The target was the ATP-dependent Clp protease adapter protein ClpS.

Target sequence: MSDRKPSQDSDADLVVESARPKTKRPPQFKVVMHNDDYTPMEFVVEVLQGVFGMPRDKAVQVMLTVHTRGKAVAGTYTAQIAETKTAMANDHARAHQHPLLCTMEQA

Starting antibody Fv, numbered sequentially along each chain: VH: DVQLQESGPGLVKPSQSLSLTCTVTGYSITRGFNWNWIRQFPGNKLEWMGYIYSGGKTKYNPSLKSRISITRDTSKNQFFLQLNSVTTEDTATYYCAIARGDNSYWGQGTLVTVSA VL: DIVLTQSPTIMSVSPGEKVTLTCSASSSVNDDQFYWYQQKPGSSPKVWIYSASNLQSGVPARFSGSGSGTSYSLTISSMEAEDAASYFCLQWNLESWTFGGGTKLELK

Here is the predicted structure of the unmutated complex.
């Protein structure tokens, strides 16, 4: 929808480095969802809808991108929001005993 | 189709606790992500109170943090609100709700009046 | 903490008039998490516009949403009697739900 393409190259477990607060806008971070062979597709759609606020059609498209491309950007947010969404997606997956993994990286 | 319905006492005395139940049908509360309590004051102002989510974890509005507890019973597909030490300022219509994707699903609301 | 401000609290308009409701945010919000809700007396709020500009199913085409960042608008191209209701803006970011104070739209 209005998500920006990521422009930075960061690893999956990136610890957020302090961005300089003097920019007019806070630094943006991508939340990246990673493929695995075990998490059910409908569970991924539910996470994209519940955590990332996607309409179902977009959530299905993003889930298919994760499946076919190995990963996809679930959204782009300020650091605190990205951290919260990443943690909540992973917590939800672990509560249902799924290996689904989200990480964050600077956009 | 998920449906939510609030229930509980409509009248509570000051200094007592307000206890409400949200009964969810058509969808398991373990499948949904966050299950909210929201209240609407006289004069129409809306206030998010908090939610319960995966594994029984909660997040609360900081203005209510010392007084609020949200719990659930997954076997009954219900979640609960307890608000302690109420005053007349807690008089409001209380809703349970879930937001998913492009929509949200709300109960019909239940009015709770706090008066002596 | 983000504060959403809607003003005025009450707006009276004649049938057929163009209506613009505004919502200002104290800091930038994500368009995908920005909603307009409609509420009629005796009913719970309903999503009217999602992701800032998308009409929910069943919403008449005379409604539109626009804006980004800190400034959002809901527009009715021609006011009809059934449009009289309270309208709330909402931003949801999983830490909290933030509601605007609402505008009551009345037919005059």

All structures and binding outcomes described here were computed, not measured.

The first design, heavy-chain D102L, greatly underperformed the starting antibody in silico. Asp102 in CDR-H3 had rested against target Pro55, whereas the leucine variant could not be placed reliably on ClpS. Although proline offers a nonpolar surface, the site may need a polar or charged group. The starting antibody remained the working design.

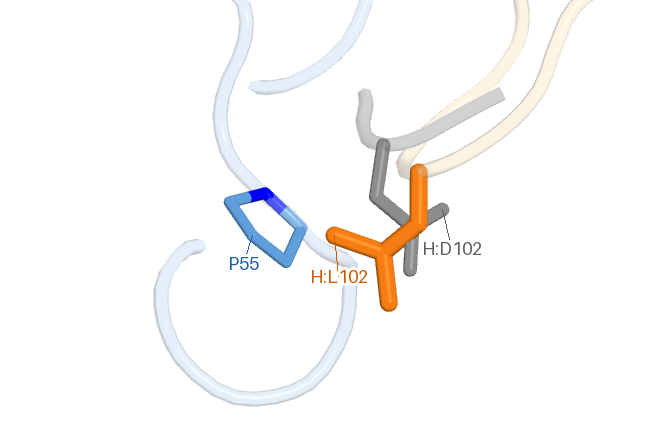
Heavy-chain D102L beside target Pro55, overlaid on the earlier pose, with the old side chain gray, the new one orange and the target's residue blue. Each close-up shows one of several predicted models, with close polar atoms joined by dashes; only those that persist from model to model count as bonds in the text.

Light-chain L94F was predicted to impair binding and was dropped. Leu94 in CDR-L3 had lain against target Val51 and Met88, and no dependable binding mode emerged with phenylalanine. A rigid ring may be too bulky for this hydrophobic patch.

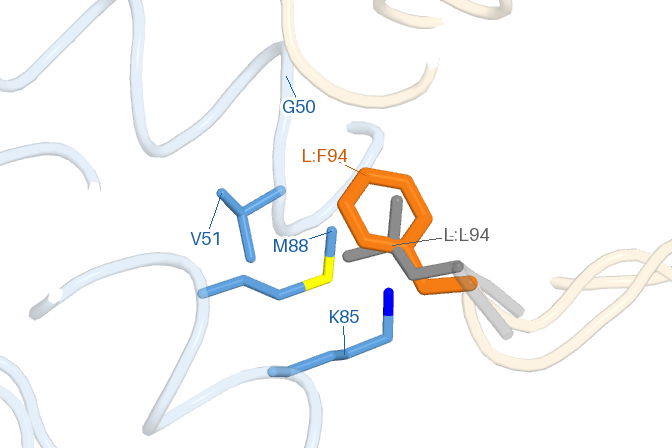
Light-chain L94F with target Gly50, Val51, Lys85 and Met88.

Heavy-chain K59R with light-chain N30D performed about as well as the working design in silico. Neither lysine nor arginine at heavy-chain 59 held a steady contact, while light-chain 30 went from no lasting contact to grazing target Tyr77. Heavy-chain Arg31 gained a salt bridge to target Glu42, with no evident benefit. The pair was not adopted.

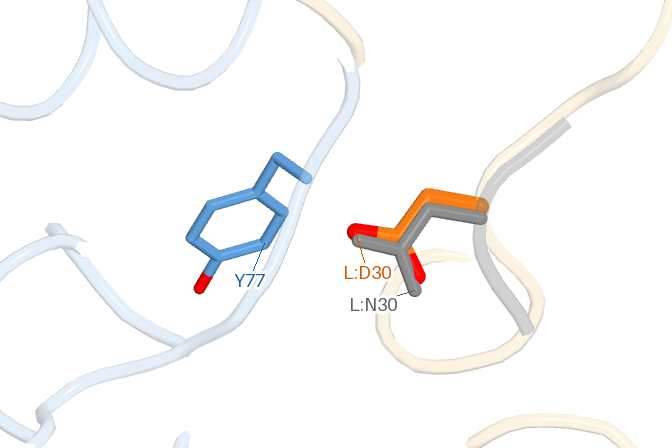
Light-chain N30D near target Tyr77, with the old binder overlaid on the new pose.

Combining heavy-chain T30Q and G101I was expected to hurt badly. Both original residues had hydrogen-bonded through their backbones, Thr30 to target His96 and Gly101 to the backbone of target Gln49. The variant had no convincing placement and was discarded. A branched side chain could obstruct the close approach that glycine allows, though neither mutation was tested alone.

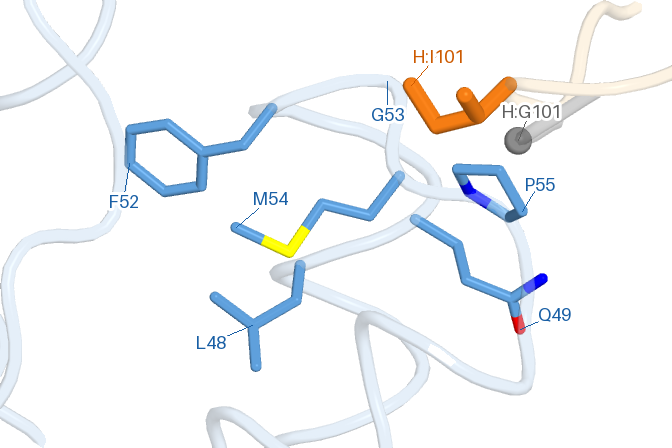
Heavy-chain G101I overlaid on the earlier pose, with target Gln49, Phe52, Gly53 and Pro55.

Heavy-chain F33W plus K57R also underperformed by a wide margin in silico and was set aside. Phe33 had packed against target Gly50, Val51, Met88 and His92, and Lys57 had formed a salt bridge with target Asp91. The new complex was too uncertain to interpret. Since arginine keeps the charge, crowding by tryptophan is a plausible but unproven cause.

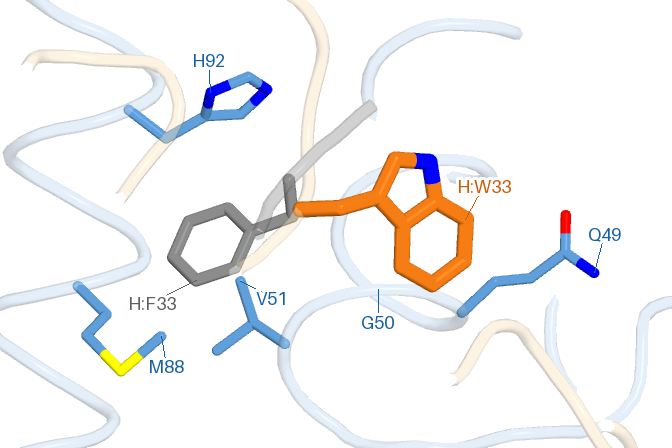
Heavy-chain F33W among target Gly50, Val51, Met88 and His92.

A design with heavy-chain G55N and light-chain D32S was predicted to impair binding severely and was rejected. Gly55 had made no steady contact and Asp32 had only brushed target Lys58, yet the variant lacked a reliable pose. Those sparse contacts did not explain the loss.

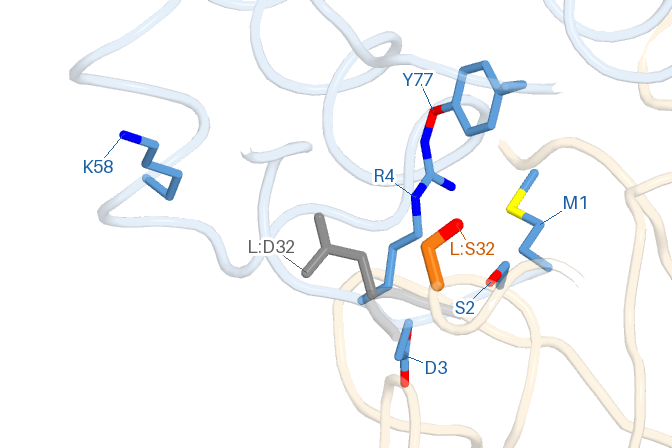
Light-chain D32S with target Lys58, Tyr77 and Met1 to Arg4.

Heavy-chain D102L, now paired with light-chain L94Q, strongly underperformed in silico and was not kept. The original residues had contacted target Pro55 and the Val51–Met88 patch, respectively, and their replacements could not be located with confidence. D102L had already done comparable damage alone, so the effect of glutamine remained unclear.

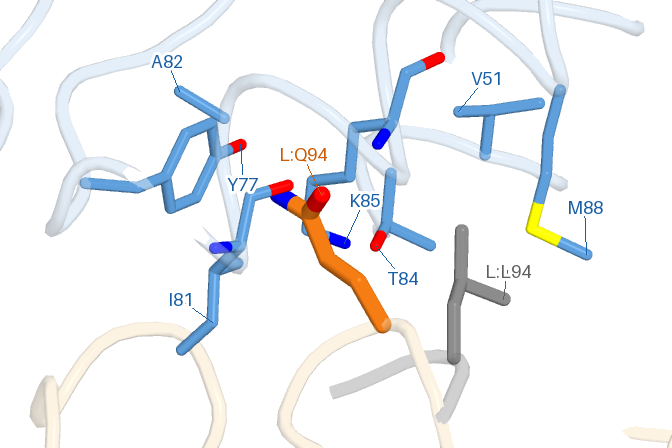
Light-chain L94Q overlaid on the earlier pose, with target Val51, Thr84, Lys85 and Met88.

Heavy-chain S54L together with light-chain Q33N was expected to hurt considerably. Ser54 had sat against target His92 and hydrogen-bonded to it, while Gln33 had just reached target Lys85. No trustworthy complex resulted, and the working design stood. Leucine lacks serine's hydroxyl and asparagine is shorter than glutamine, so either could have contributed.

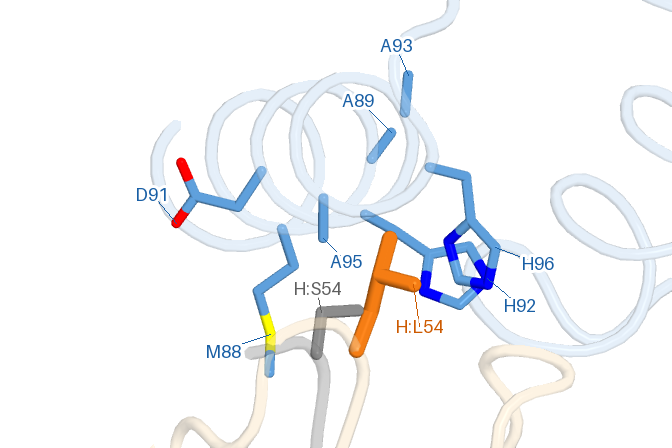
Heavy-chain S54L overlaid on the earlier pose, near target Asp91, His92, Ala95 and His96.

With heavy-chain Y51D and G55E, the antibody underperformed in silico, and both mutations were dropped. Tyr51 had leaned on target Met88, Gly55 had had no stable partner, and the variant's position was uncertain. Possible causes include lost aromatic packing and added negative charge in a loop facing target Asp91.

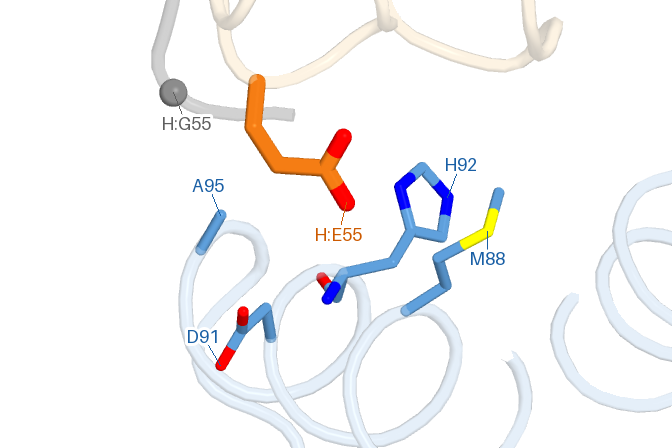
Heavy-chain G55E with target Met88, Asp91, His92 and Ala95.

Light-chain N30D and Y35N, both in CDR-L1, were predicted to improve binding, and this became the working design. Where Asn30 had lacked a steady partner, Asp30 lightly touched target Phe52, Tyr77 and Lys85. Asn35 gave up tyrosine's faint contact with target Gly53. Light-chain Gln33 and Trp92 now packed against that glycine, and Gln33 hydrogen-bonded to target Lys85. Removing the ring may have let these neighbours settle closer. N30D had brought no gain in its earlier pairing, which points toward Y35N without isolating it.

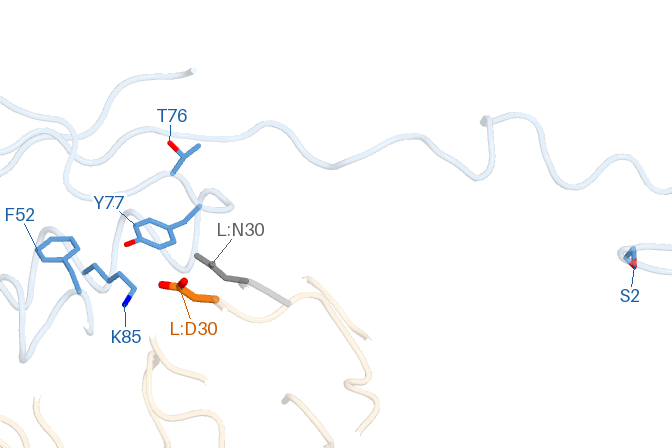
Light-chain N30D with target Phe52, Tyr77 and Lys85.

Against this new working design, heavy-chain F33I with Y53K underperformed heavily in silico and was discarded. Phe33 had covered the surface around target Gly50, Val51 and His92, and Tyr53 had rested on target Met88. With both rings gone, no credible pose was found. Isoleucine's branching next to the backbone, or lysine's charge beside a methionine, might have fitted poorly.

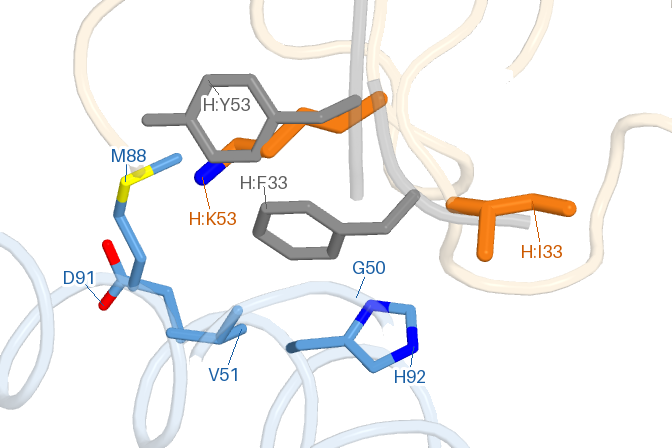
Heavy-chain F33I and Y53K overlaid on the earlier pose, with target Gly50, Val51, Met88, Asp91 and His92.

Heavy-chain K59R combined with light-chain N54R was expected to help, and both joined the working design. Asn54 in CDR-L2 had only skimmed target Pro55, but Arg54 packed against it and formed a salt bridge with target Asp57. Arginine suits such a site, offering a long aliphatic stem and a positive tip. Heavy-chain 59 went from no steady contact to a light touch on target Thr84. The contacts suggest N54R mattered more, although it was not tested separately.

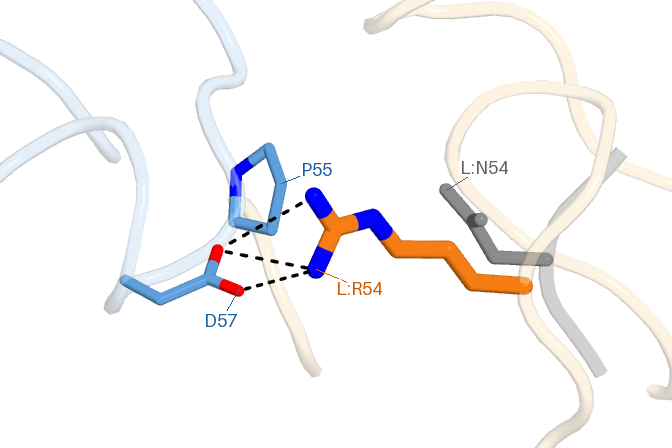
Light-chain N54R with target Pro55 and Asp57.

Heavy-chain S54Y and D102N together were predicted to impair binding sharply and were not retained. Tyr54 lost serine's hydrogen bond to target His92 and merely grazed target Phe43 and Glu46. Asp102 had packed against target Pro55 and Arg56 and hydrogen-bonded to the Arg56 backbone, whereas Asn102 hardly reached Pro55. The antibody shifted, moving heavy-chain Tyr53 from target Met88 to His92 and bringing heavy-chain Arg100 near the like charge of target Arg56. Heavy-chain Lys57 and Gly101 lost their respective bonds to target Asp91 and Gln49. Tyrosine's bulk, the missing charge or both may have caused the displacement.

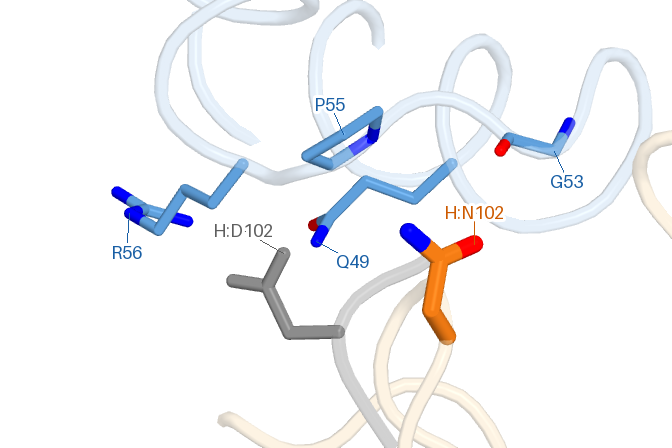
Heavy-chain D102N with target Gln49, Gly53, Pro55 and Arg56.

The pairing of heavy-chain Y53L and light-chain L94G underperformed in silico, leaving the working design unchanged. Both original side chains had packed against target Met88, and Leu94 also against target Val51. In the different pose that resulted, Leu53 scarcely met Met88, and the Gly94 backbone hydrogen-bonded to target Thr84. That bond apparently did not make up for the lost hydrophobic cover.

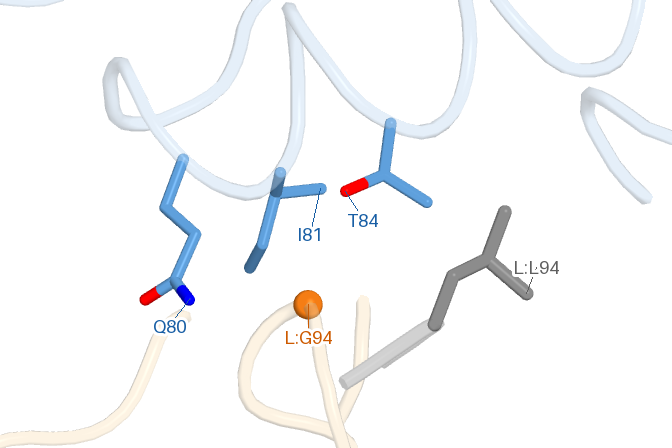
Light-chain L94G with target Gln80, Ile81 and Thr84, with the old binder overlaid on the new pose.

Heavy-chain F33L outperformed the working design in silico and was carried forward. Phe33 had contacted target Glu46, Val47, Gly50, Val51 and His92, and leucine retained Gly50, Val51 and His92. Around it, heavy-chain Asn34 gained a hydrogen bond to the target Gly50 backbone, heavy-chain Tyr53 bonded to target Asp91, and heavy-chain Arg100 packed against target Gln49. A smaller hydrophobic residue probably let the loops seat more closely. Shape may matter too, since the equally sized isoleucine had fared badly, albeit alongside Y53K.

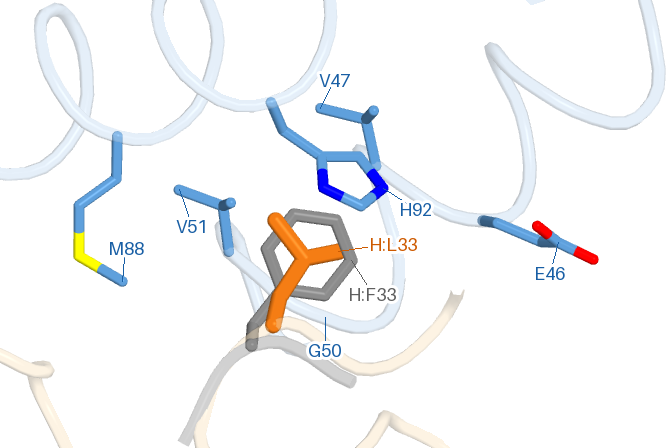
Heavy-chain F33L with target Glu46, Val47, Gly50, Val51, Met88 and His92.

Heavy-chain R31K left predicted binding essentially unchanged and was not adopted. Arg31 had formed a salt bridge with target Glu46, while lysine only brushed target Glu46 and His92. Glu46 instead gained a salt bridge from heavy-chain Arg100 and a hydrogen bond from heavy-chain Tyr27, which may have offset the loss.

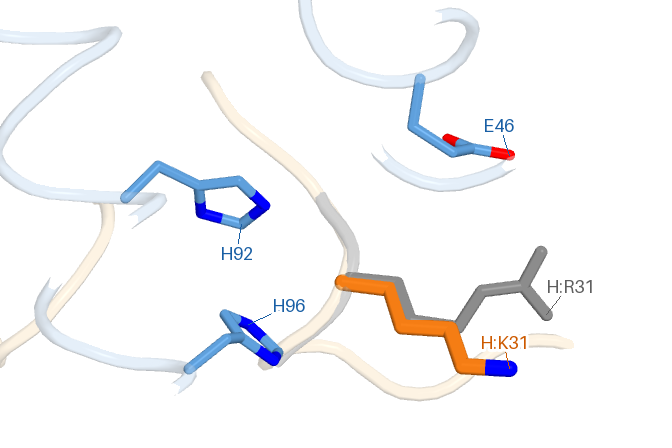
Heavy-chain R31K with target Glu46, His92 and His96.

Heavy-chain Y53F was expected to hurt, so tyrosine stayed. Phenylalanine still lay against target Met88 but lost the packing and hydrogen bond with target Asp91. Also lost were the heavy-chain Asn34 bond to target Gly50, heavy-chain Lys57 packing on Asp91, and light-chain Asn93 packing on target Ile81. Because only a hydroxyl had been removed, that group appeared to steady the wider interface.

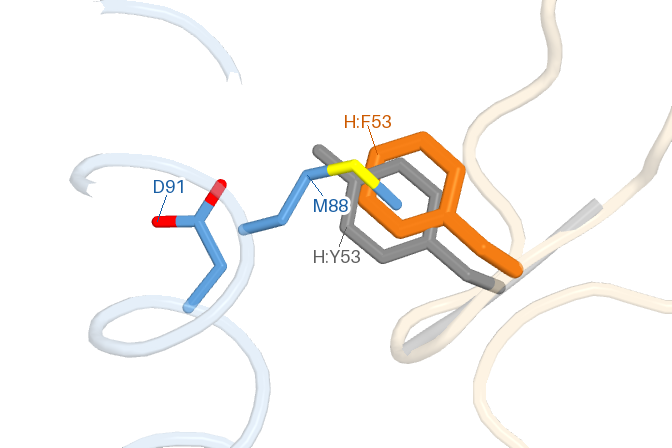
Heavy-chain Y53F with target Met88 and Asp91.

The best design overall carried heavy-chain F33L and K59R and light-chain N30D, Y35N and N54R. It far outperformed the starting antibody in silico, and its interface was modelled with confidence.

Final sequence: VH: DVQLQESGPGLVKPSQSLSLTCTVTGYSITRGLNWNWIRQFPGNKLEWMGYIYSGGKTRYNPSLKSRISITRDTSKNQFFLQLNSVTTEDTATYYCAIARGDNSYWGQGTLVTVSA VL: DIVLTQSPTIMSVSPGEKVTLTCSASSSVDDDQFNWYQQKPGSSPKVWIYSASRLQSGVPARFSGSGSGTSYSLTISSMEAEDAASYFCLQWNLESWTFGGGTKLELK

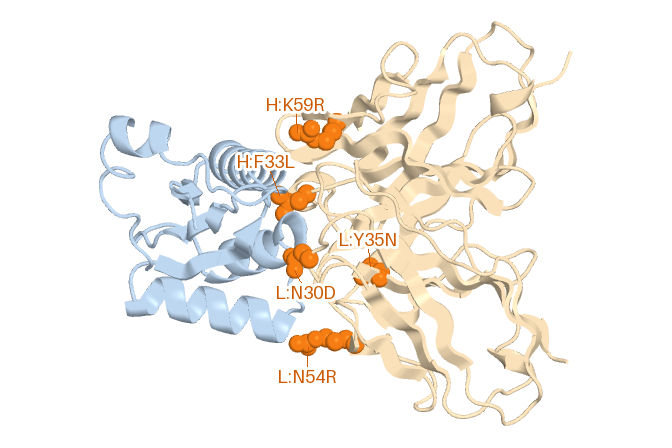
The whole final complex, with the target pale blue, the binder pale orange and side chains that differ from the start as orange spheres.

The predictions favored a binder that covered the nonpolar helical surface around target Gly50, Val51 and Met88, using leucines at heavy-chain 33 and light-chain 94 and tyrosines at heavy-chain 51 and 53. Polar contacts bordered this core. Target Asp91 took the hydroxyl of heavy-chain Tyr53 and the charge of heavy-chain Lys57, target His92 paired with the small heavy-chain Ser54, and the target Gln49 backbone met heavy-chain Gly101. Target Glu46 accepted a positive partner from either heavy-chain 31 or 100.

Along the target stretch from Gly53 to Lys58, the favored residues were aspartate at heavy-chain 102 and light-chain 32, arginine at light-chain 54, and light-chain Gln33 and Trp92 against Gly53, with the smaller asparagine at light-chain 35. In the final model, light-chain Asp30 also rested on target Tyr77, while heavy-chain Arg59 and light-chain Glu95 hydrogen-bonded to target Thr84.

The clearest changes to avoid, each tested alone, were leucine at heavy-chain 102 and phenylalanine at light-chain 94 or heavy-chain 53. With less certainty, since they came in pairs, the predictions also disfavored larger residues at heavy-chain 54, 55 and 101, tryptophan or isoleucine at heavy-chain 33, and mutations that stripped hydrophobic cover from target Met88.